Substitutions in a minibinder against an SRPBCC family protein

The starting design is a 65-residue minibinder of four helices, modelled against an SRPBCC family protein from the Terrabacteria group. All structures and outcomes here are computed predictions, and none has been checked by experiment.

Target sequence: MAASIRGEIVISRPISEVFDFVADERNEPKYNPRMLRAEKLTDGAIGTGTQFRATMKSRRTPDMVLETTEYDRPTRLASTTTMPSAEIRGVLTFEPTVGGTRLRWSFEVQPNGALKALRPIIVRVGRRQEATNWASLKRYLESTPTVGTAASPSAAR

Starting binder sequence: GFAKVTEELAKDPDYSEYFEFASGGADEGYPSDDDYVEEFREAAAEGDPAFLELLRKTAERIAAQ

The two are predicted to dock like this:
Amino acid sequence: MAASIRGEIVISRPISEVFDFVADERNEPKYNPRMLRAEKLTDGAIGTGTQFRATMKSRRTPDMVLETTEYDRPTRLASTTTMPSAEIRGVLTFEPTVGGTRLRWSFEVQPNGALKALRPIIVRVGRRQEATNWASLKRYLESTPTVGTAASPSAAR
Amino acid sequence: GFAKVTEELAKDPDYSEYFEFASGGADEGYPSDDDYVEEFREAAAEGDPAFLELLRKTAERIAAQ
């Protein structure tokens, strides 16, 4: 089946900034209110084969492992997220535009076992959740001061 | 109705992990209980056979209680 959760958003930031922020899963807790923390499990630079462990705030939710499966900076990022209940395969594409960066997401959810029967609900709820989460990313990045035009005075202290 | 079905599935060990993952708490901008009921109604209208069978079995279980 083709990817069941798709959408797009324009973020008023340069493509390399958006890509690098998203590619580092450790940034997700900064804008996703459901995520408690994320840690990098592999050594070295972020790229194909990099793994992260994400911990959600809900104590009953098992940790998730995200593996980067494609890393084509700054335009394409693909991953597989594994949890006991499902496997999620995702592709993000980034395109420069006059207004900043167009981020497109395309996710396919493969529920395990009995949860397969809930797929219609999982997809419908997932579309709303992803749109909300990416809107939070947009708000976060657009509210963060642009680096590089001036050193922060507080950082010099 | 759908509210009872959603509640019953959330307690079922086969499905409870999904509802814990998906809910996350209302203050986090994720679906409320009323949102789930509406999503169940809309998904049922789409006619997916496996989903409809799950709904039917769950309703039978509720009625047997």

The binder lies along a helical stretch of the target, covering its nonpolar L115, L118, I121, I122 and V125 with mostly aromatic side chains. Acidic residues on binder helix 3 pair with target R124 and R128, while helix 2 reaches the target loops bearing R34, R60, P62 and S85. Each step modifies the parent sequence, meaning the best design so far, and its substitutions are carried forward only if the variant ranks higher.

1. S16Q, E17I and A43E are made together. Binder S16 grazes target R60, E17 rests against target P62 and S85, and A43 sits on target I121. The variant is predicted to bind far worse and cannot be placed reliably. Removing the glutamate by the loops or putting a charge against isoleucine could each be costly, but their effects are not separated.

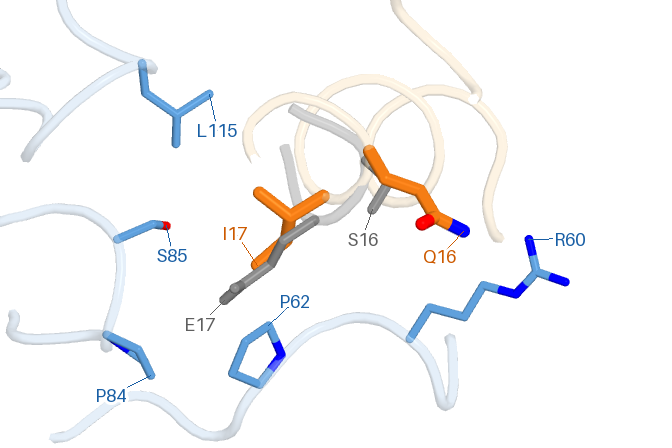
Binder E17I and S16Q near target R60, P62 and S85, with old side chains in gray, new ones in orange and target residues in blue. Here and below, any dashes link polar atoms that lie close in one sampled model; the discussion ignores those that don't recur across predictions.

2. E20K, Y30R and F40W alter three contacts: the salt bridge from E20 to target R60, Y30 against target R34 and Q129, and F40 against target I121. Computed binding drops sharply, leaving no dependable pose. Two new positive charges near target arginines are a plausible cause, though the bulk of tryptophan may contribute.

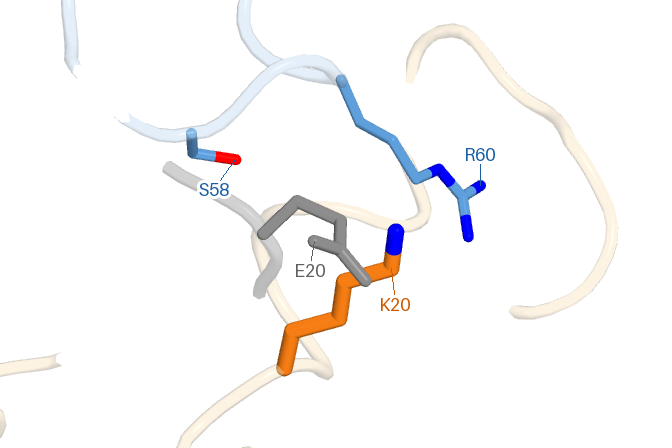
Binder E20K, overlaid on the parent pose, beside target S58 and R60.

3. This step combines A22P, D35E and K57R. A22 makes a backbone hydrogen bond with target Q129, D35 pairs with target R128, and the binder's K57 has no lasting target contact. The ranking is essentially unchanged, so the parent sequence stays. E35 keeps the salt bridge, P22 loses the hydrogen bond and only brushes target S58, and binder Y18 leaves target L115. That hydrogen bond appears dispensable, unless another change compensates.

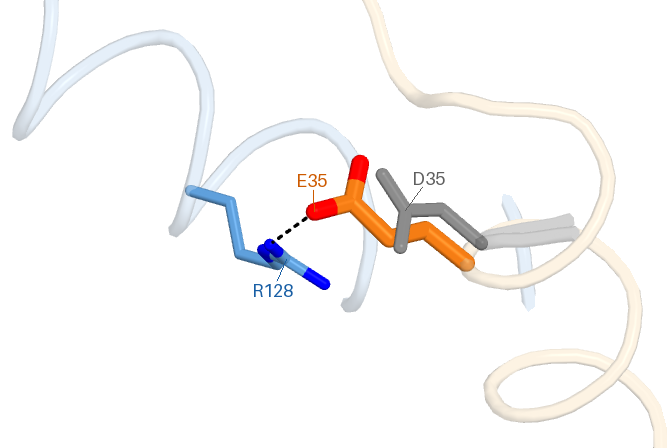
Binder D35E beside target R128.

4. A43L alone enlarges the helix 3 alanine that lies against target I121. The calculation strongly disfavors it and finds no convincing placement. The helices probably approach too closely here to admit leucine, which would also fit the loss with A43E in step 1.

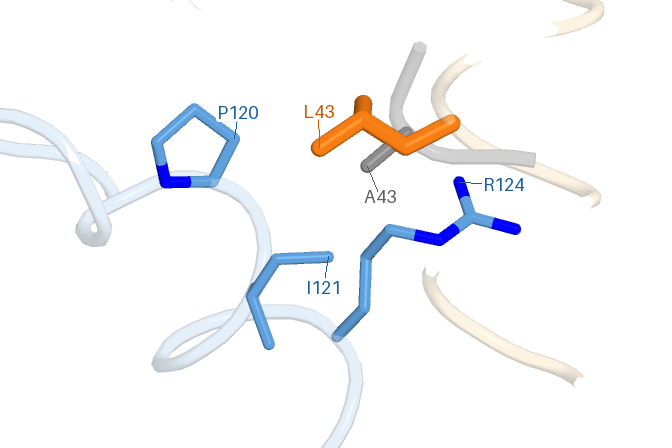
Binder A43L with target P120, I121 and R124.

5. F21Y, Y30A and E42K come together. F21 touches target T61 and M64 and has a backbone hydrogen bond with target R34; Y30 meets target R34 and Q129; E42 forms a salt bridge with target R124. The predicted loss is large, and the new contacts are uncertain. A hydroxyl in a partly nonpolar site, a missing aromatic ring and a lysine facing arginine are all possible causes.

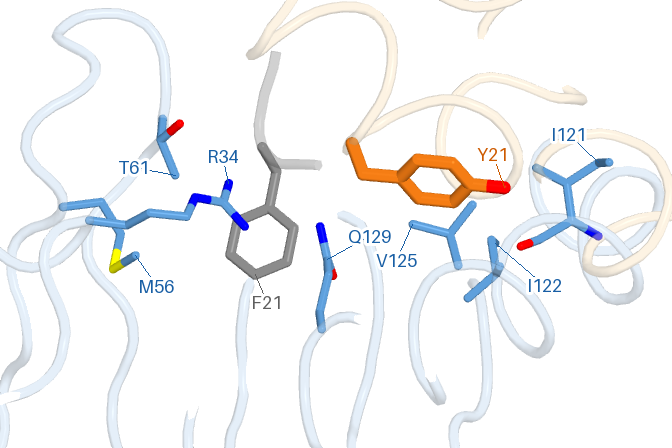
Binder F21Y, superposed on the parent pose, among target R34, M56, T61 and Q129.

6. E17K reverses the charge of the residue beside target P62 and S85. This variant ranks far lower, with no well-defined complex. Position 17 is evidently sensitive in its own right. Neither of those target neighbors is charged, so the cause may be lysine's shape and hydrogen bonding, or the wider positive surroundings that include target R60.

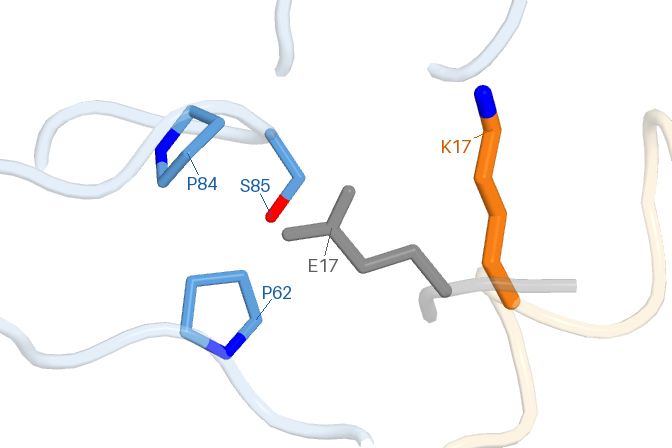
Binder E17K, laid onto the parent pose, near target P62, P84 and S85.

7. F21D, A22S and E42K replace the ring against target T61 and M64, the alanine bonded to target Q129, and the partner of target R124. Binding is predicted to be much worse, and no pose can be trusted. Aspartate is a poor chemical substitute for a ring beside methionine, but E42K is shared with step 5, so neither loss can be assigned to position 21 alone.

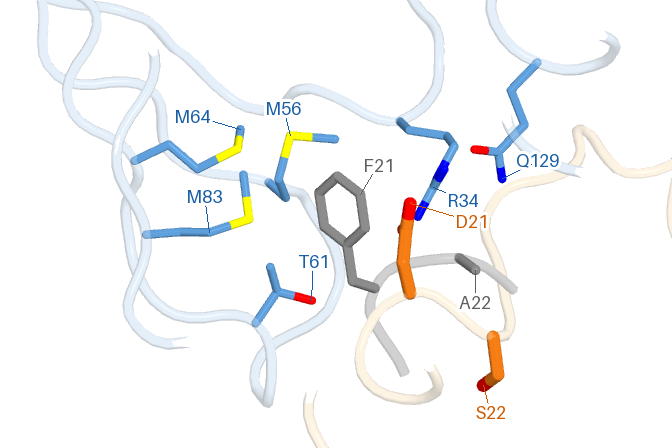
Binder F21D and A22S, overlaid on the parent pose, with target R34, M56, T61, M64 and Q129.

8. F40V shrinks a side chain that leans on target I121. Computed binding holds about level, and the substitution is not kept. Valine still reaches I121, while contact with target L118 passes from binder F19 to Y18. A smaller nonpolar group seems sufficient here, perhaps because nearby rings adjust.

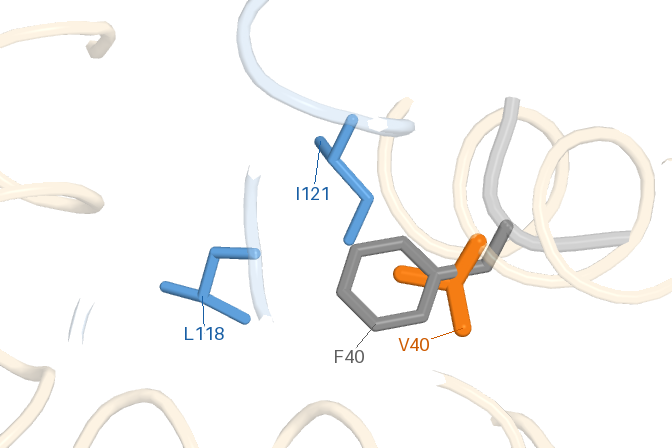
Binder F40V beside target L118 and I121.

9. G24V and F40Y change a helix 2 glycine that scarcely reaches target R34 and the phenylalanine on target I121. The result is a large predicted gain, and both enter the parent sequence. V24 lies against target R34 and K57 and makes a backbone hydrogen bond with R34, while Y40 stays on I121. Binder F21 adds target M56, and Y30 adds target P33 and T132, although salt bridges from D35 to target R128 and from E39 and E42 to target R124 disappear. Valine plausibly fills a gap and stiffens the helix relative to glycine, but its share cannot be separated from that of Y40.

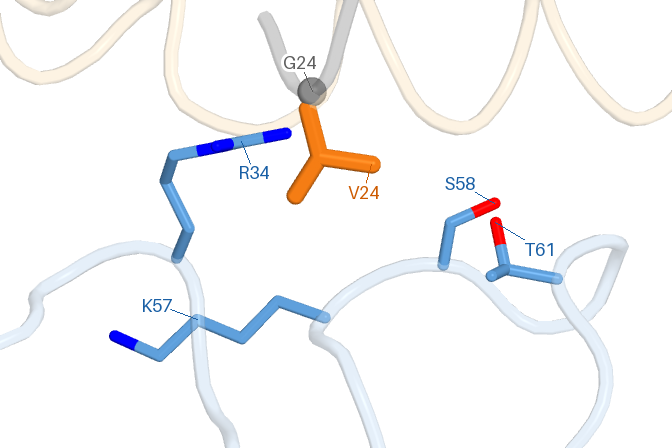
Binder G24V with target R34, K57, S58 and T61.

10. E42L replaces a glutamate that now touches target R124 without a salt bridge. The variant ranks about the same and is set aside. Leucine also rests on R124, suggesting that contact with the arginine's hydrocarbon stem serves as well as an acid at this position.

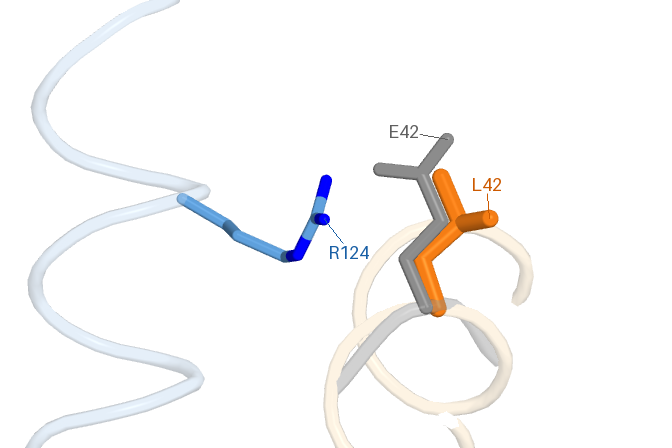
Binder E42L next to target R124.

11. E20D and Y36M are combined with E42L. E20 pairs with target R60 and hydrogen-bonds to target S58; Y36 touches target V125 and R128 and hydrogen-bonds to target Q129; E42 lies on target R124. The calculation favors this variant, and all three substitutions are carried forward. D20 keeps the salt bridge but loses S58, M36 settles on target I121 and V125, and L42 stays on R124. Binder F21 gains target M83, V24 gains target S58, and Y30 moves from target P33, R34 and T132 to V125. Flexible methionine may suit the nonpolar helix face better than tyrosine, though it is not tested alone.

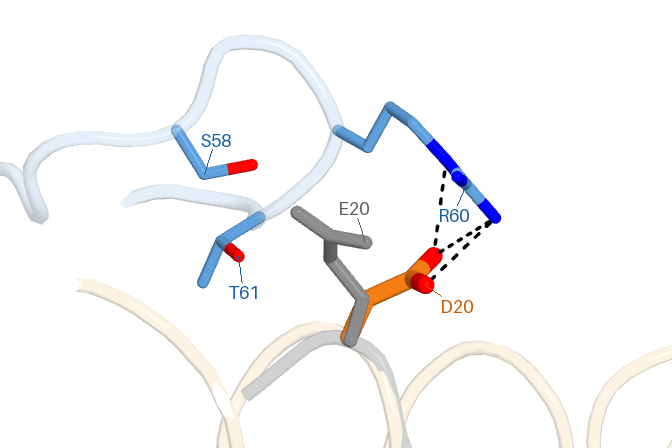
Binder E20D near target S58, R60 and T61.

12. Y30R replaces the loop tyrosine now resting on target V125. Computed binding goes down steeply, and the binder has no reliable position. Arginine probably gives up useful ring packing while bringing positive charge near target R34 and R128. The losses in steps 2 and 5, which also remove this ring, are consistent with that.

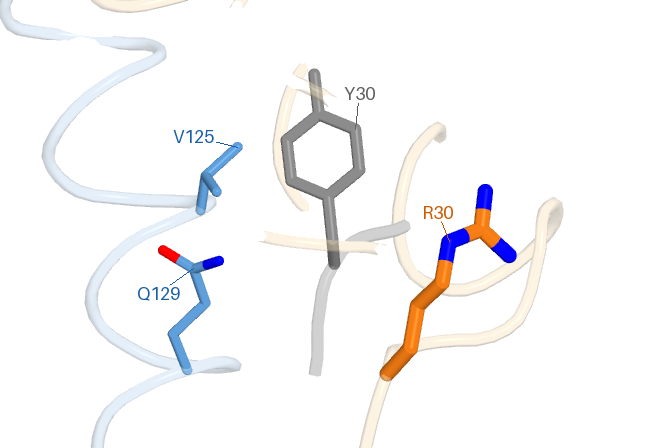
Binder Y30R, superposed on the parent pose, with target V125 and Q129.

13. E39D shortens a glutamate that, in the current parent sequence, forms salt bridges with both target R124 and R128. The variant is predicted to bind worse. D39 touches both arginines and target V125 but pairs only with R128. Binder P31 loses target V125 and R128, and M36 loses target I121, while Y30 gains target R128 and Q129. The shorter acid seems unable to bridge both arginines and may disturb the surrounding packing.

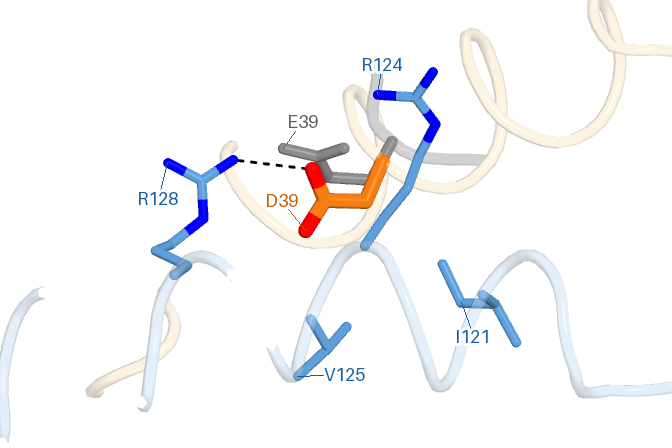
Binder E39D among target I121, R124, V125 and R128.

14. A22W and G25Q enlarge two small helix 2 residues, the first with a backbone hydrogen bond to target Q129 and the second just grazing target R34. The pair ranks lower. W22 reaches target I88, V109 and I122, and Q25 makes only glancing contacts. Binder F21 and V24 lose their backbone hydrogen bonds with R34, and E17 leaves target P62. The added bulk may lever the helix away from the target loops, offsetting the new packing.

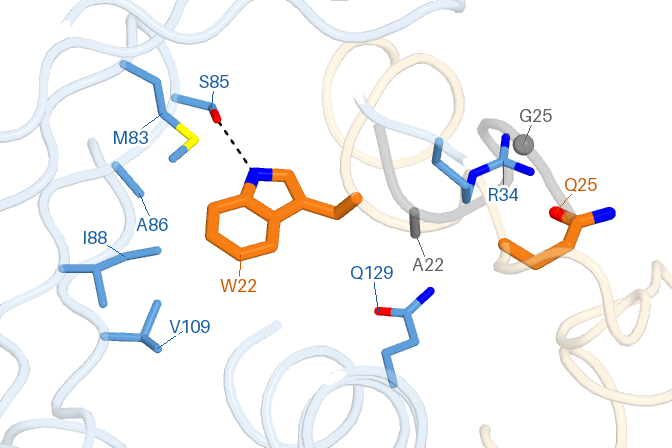
Binder A22W and G25Q with target R34, I88, V109 and Q129.

15. L9F and E17D change a helix 1 leucine at the edge of target L118 and the glutamate against target P62. A large predicted loss follows. F9 now packs against L118, but D17 has no persistent contact, and the backbone hydrogen bonds from binder F21 and V24 to target R34 are lost. Given step 6, shortening residue 17 is the likelier cause, although L9F cannot be excluded.

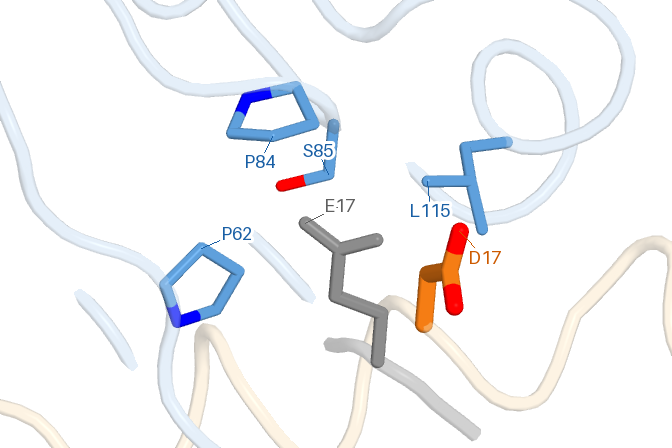
Binder E17D near target P62, P84, S85 and L115.

16. A50E puts an acid in place of the helix 4 alanine touching target A117. The calculation shows no real preference, so alanine stays. E50 keeps the same contact, and its carboxylate can presumably point into solvent at this edge of the interface.

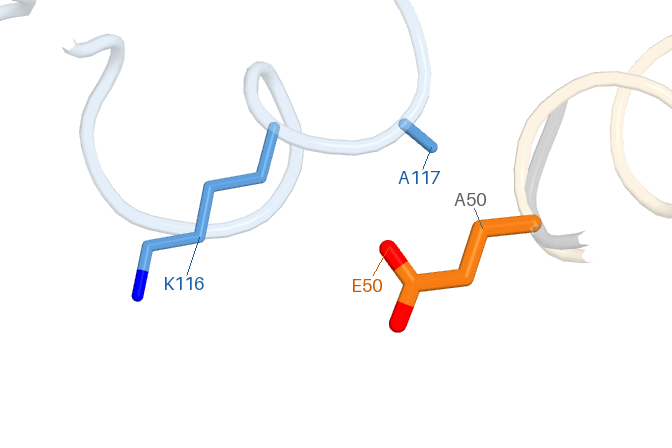
Binder A50E beside target K116 and A117.

17. D20E restores glutamate where aspartate forms a salt bridge with target R60. Computed binding goes up, and this becomes the parent sequence. E20 lies against R60 without the salt bridge, while binder E17 gains target P84 and S85, including a hydrogen bond to the S85 backbone. The backbone hydrogen bonds from binder F21, A22 and V24 to the target disappear. The longer side chain may let helix 2 settle toward S85, and the result suggests that step 11 gains despite E20D.

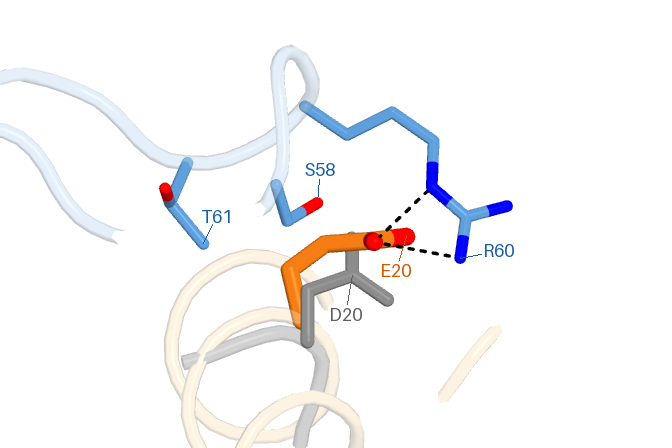
Binder D20E with target S58, R60 and T61.

18. D14Y, Y30N and D48I all fall in binder loops. D14 touches target A114, Y30 covers target V125, R128 and Q129, and D48 meets target P120. The combination is heavily disfavored by the calculation and yields no credible pose. Losing the Y30 ring fits the other results at that position, though either aspartate could also matter for its loop's shape.

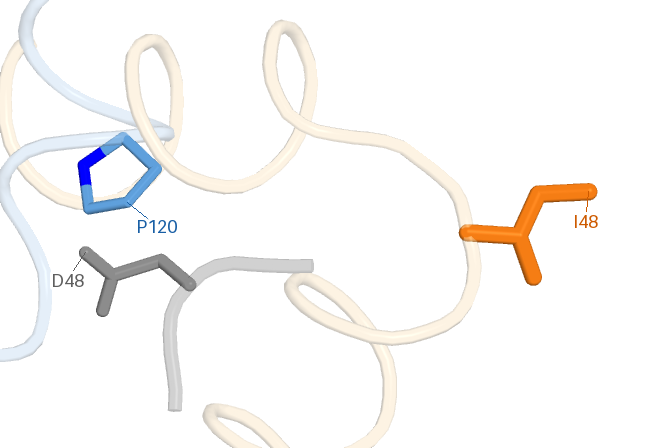
Binder D48I, laid onto the parent pose, next to target P120.

19. E17F replaces the glutamate that contacts target P62, P84 and S85 and hydrogen-bonds to both the backbone and side chain of S85. The variant ranks far lower. F17 touches only S85, binder Y18 loses target L115, and F21 loses target P62 and M64. Phenylalanine cannot supply those hydrogen bonds, and the isoleucine, lysine and aspartate variants likewise suggest that this site needs both glutamate's reach and its carboxylate.

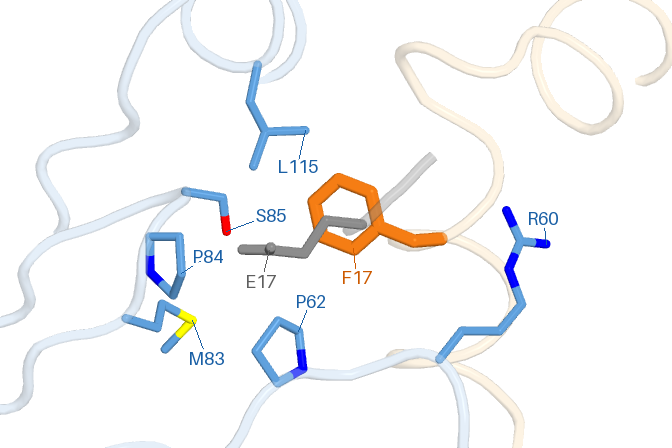
Binder E17F among target R60, P62, P84 and S85.

The best design is the one from step 17, which differs from the start by G24V, Y36M, F40Y and E42L. It is predicted to bind far better than the start, with a confidently modelled interface.

Final binder sequence: GFAKVTEELAKDPDYSEYFEFASVGADEGYPSDDDMVEEYRLAAAEGDPAFLELLRKTAERIAAQ

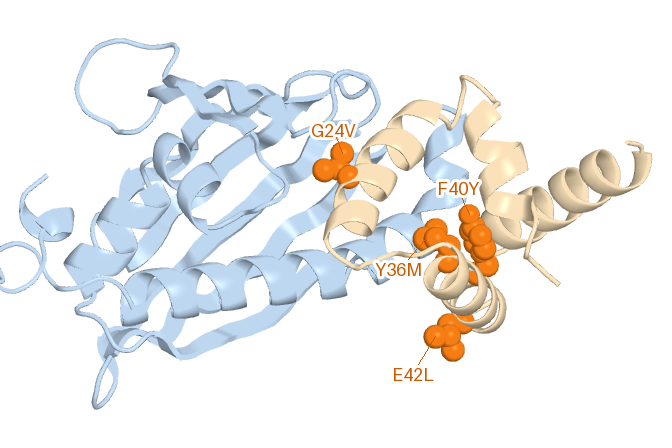
The whole final complex, with the target in pale blue, the binder in pale orange and side chains that differ from the start as orange spheres.

The predictions favor a binder that covers the target's helical face, from A114 to V125, with nonpolar side chains. Binder Y15, Y18, F19, M36, F51 and L54 provide that cover, though of these only position 36 is varied. Position 40 accepts valine or an aromatic ring, position 43 appears to need a small residue, and position 30 favors its tyrosine. Against the target loops, the favored arrangement has F21 among target M56, M64 and M83, and valine at 24 beside target R34, the latter supported only together with F40Y.

Glutamate is favored at binder positions 17, 20 and 39, facing target S85, R60 and R124 respectively, while position 42 does without an acid and position 50 tolerates one. The calculations argue against shortening those three glutamates, placing positive charge at 17 or 30, and adding bulk at 43 or at 22 and 25 together. Extra contacts alone do not raise predicted binding, and they seem to help only when the rest of the interface stays seated.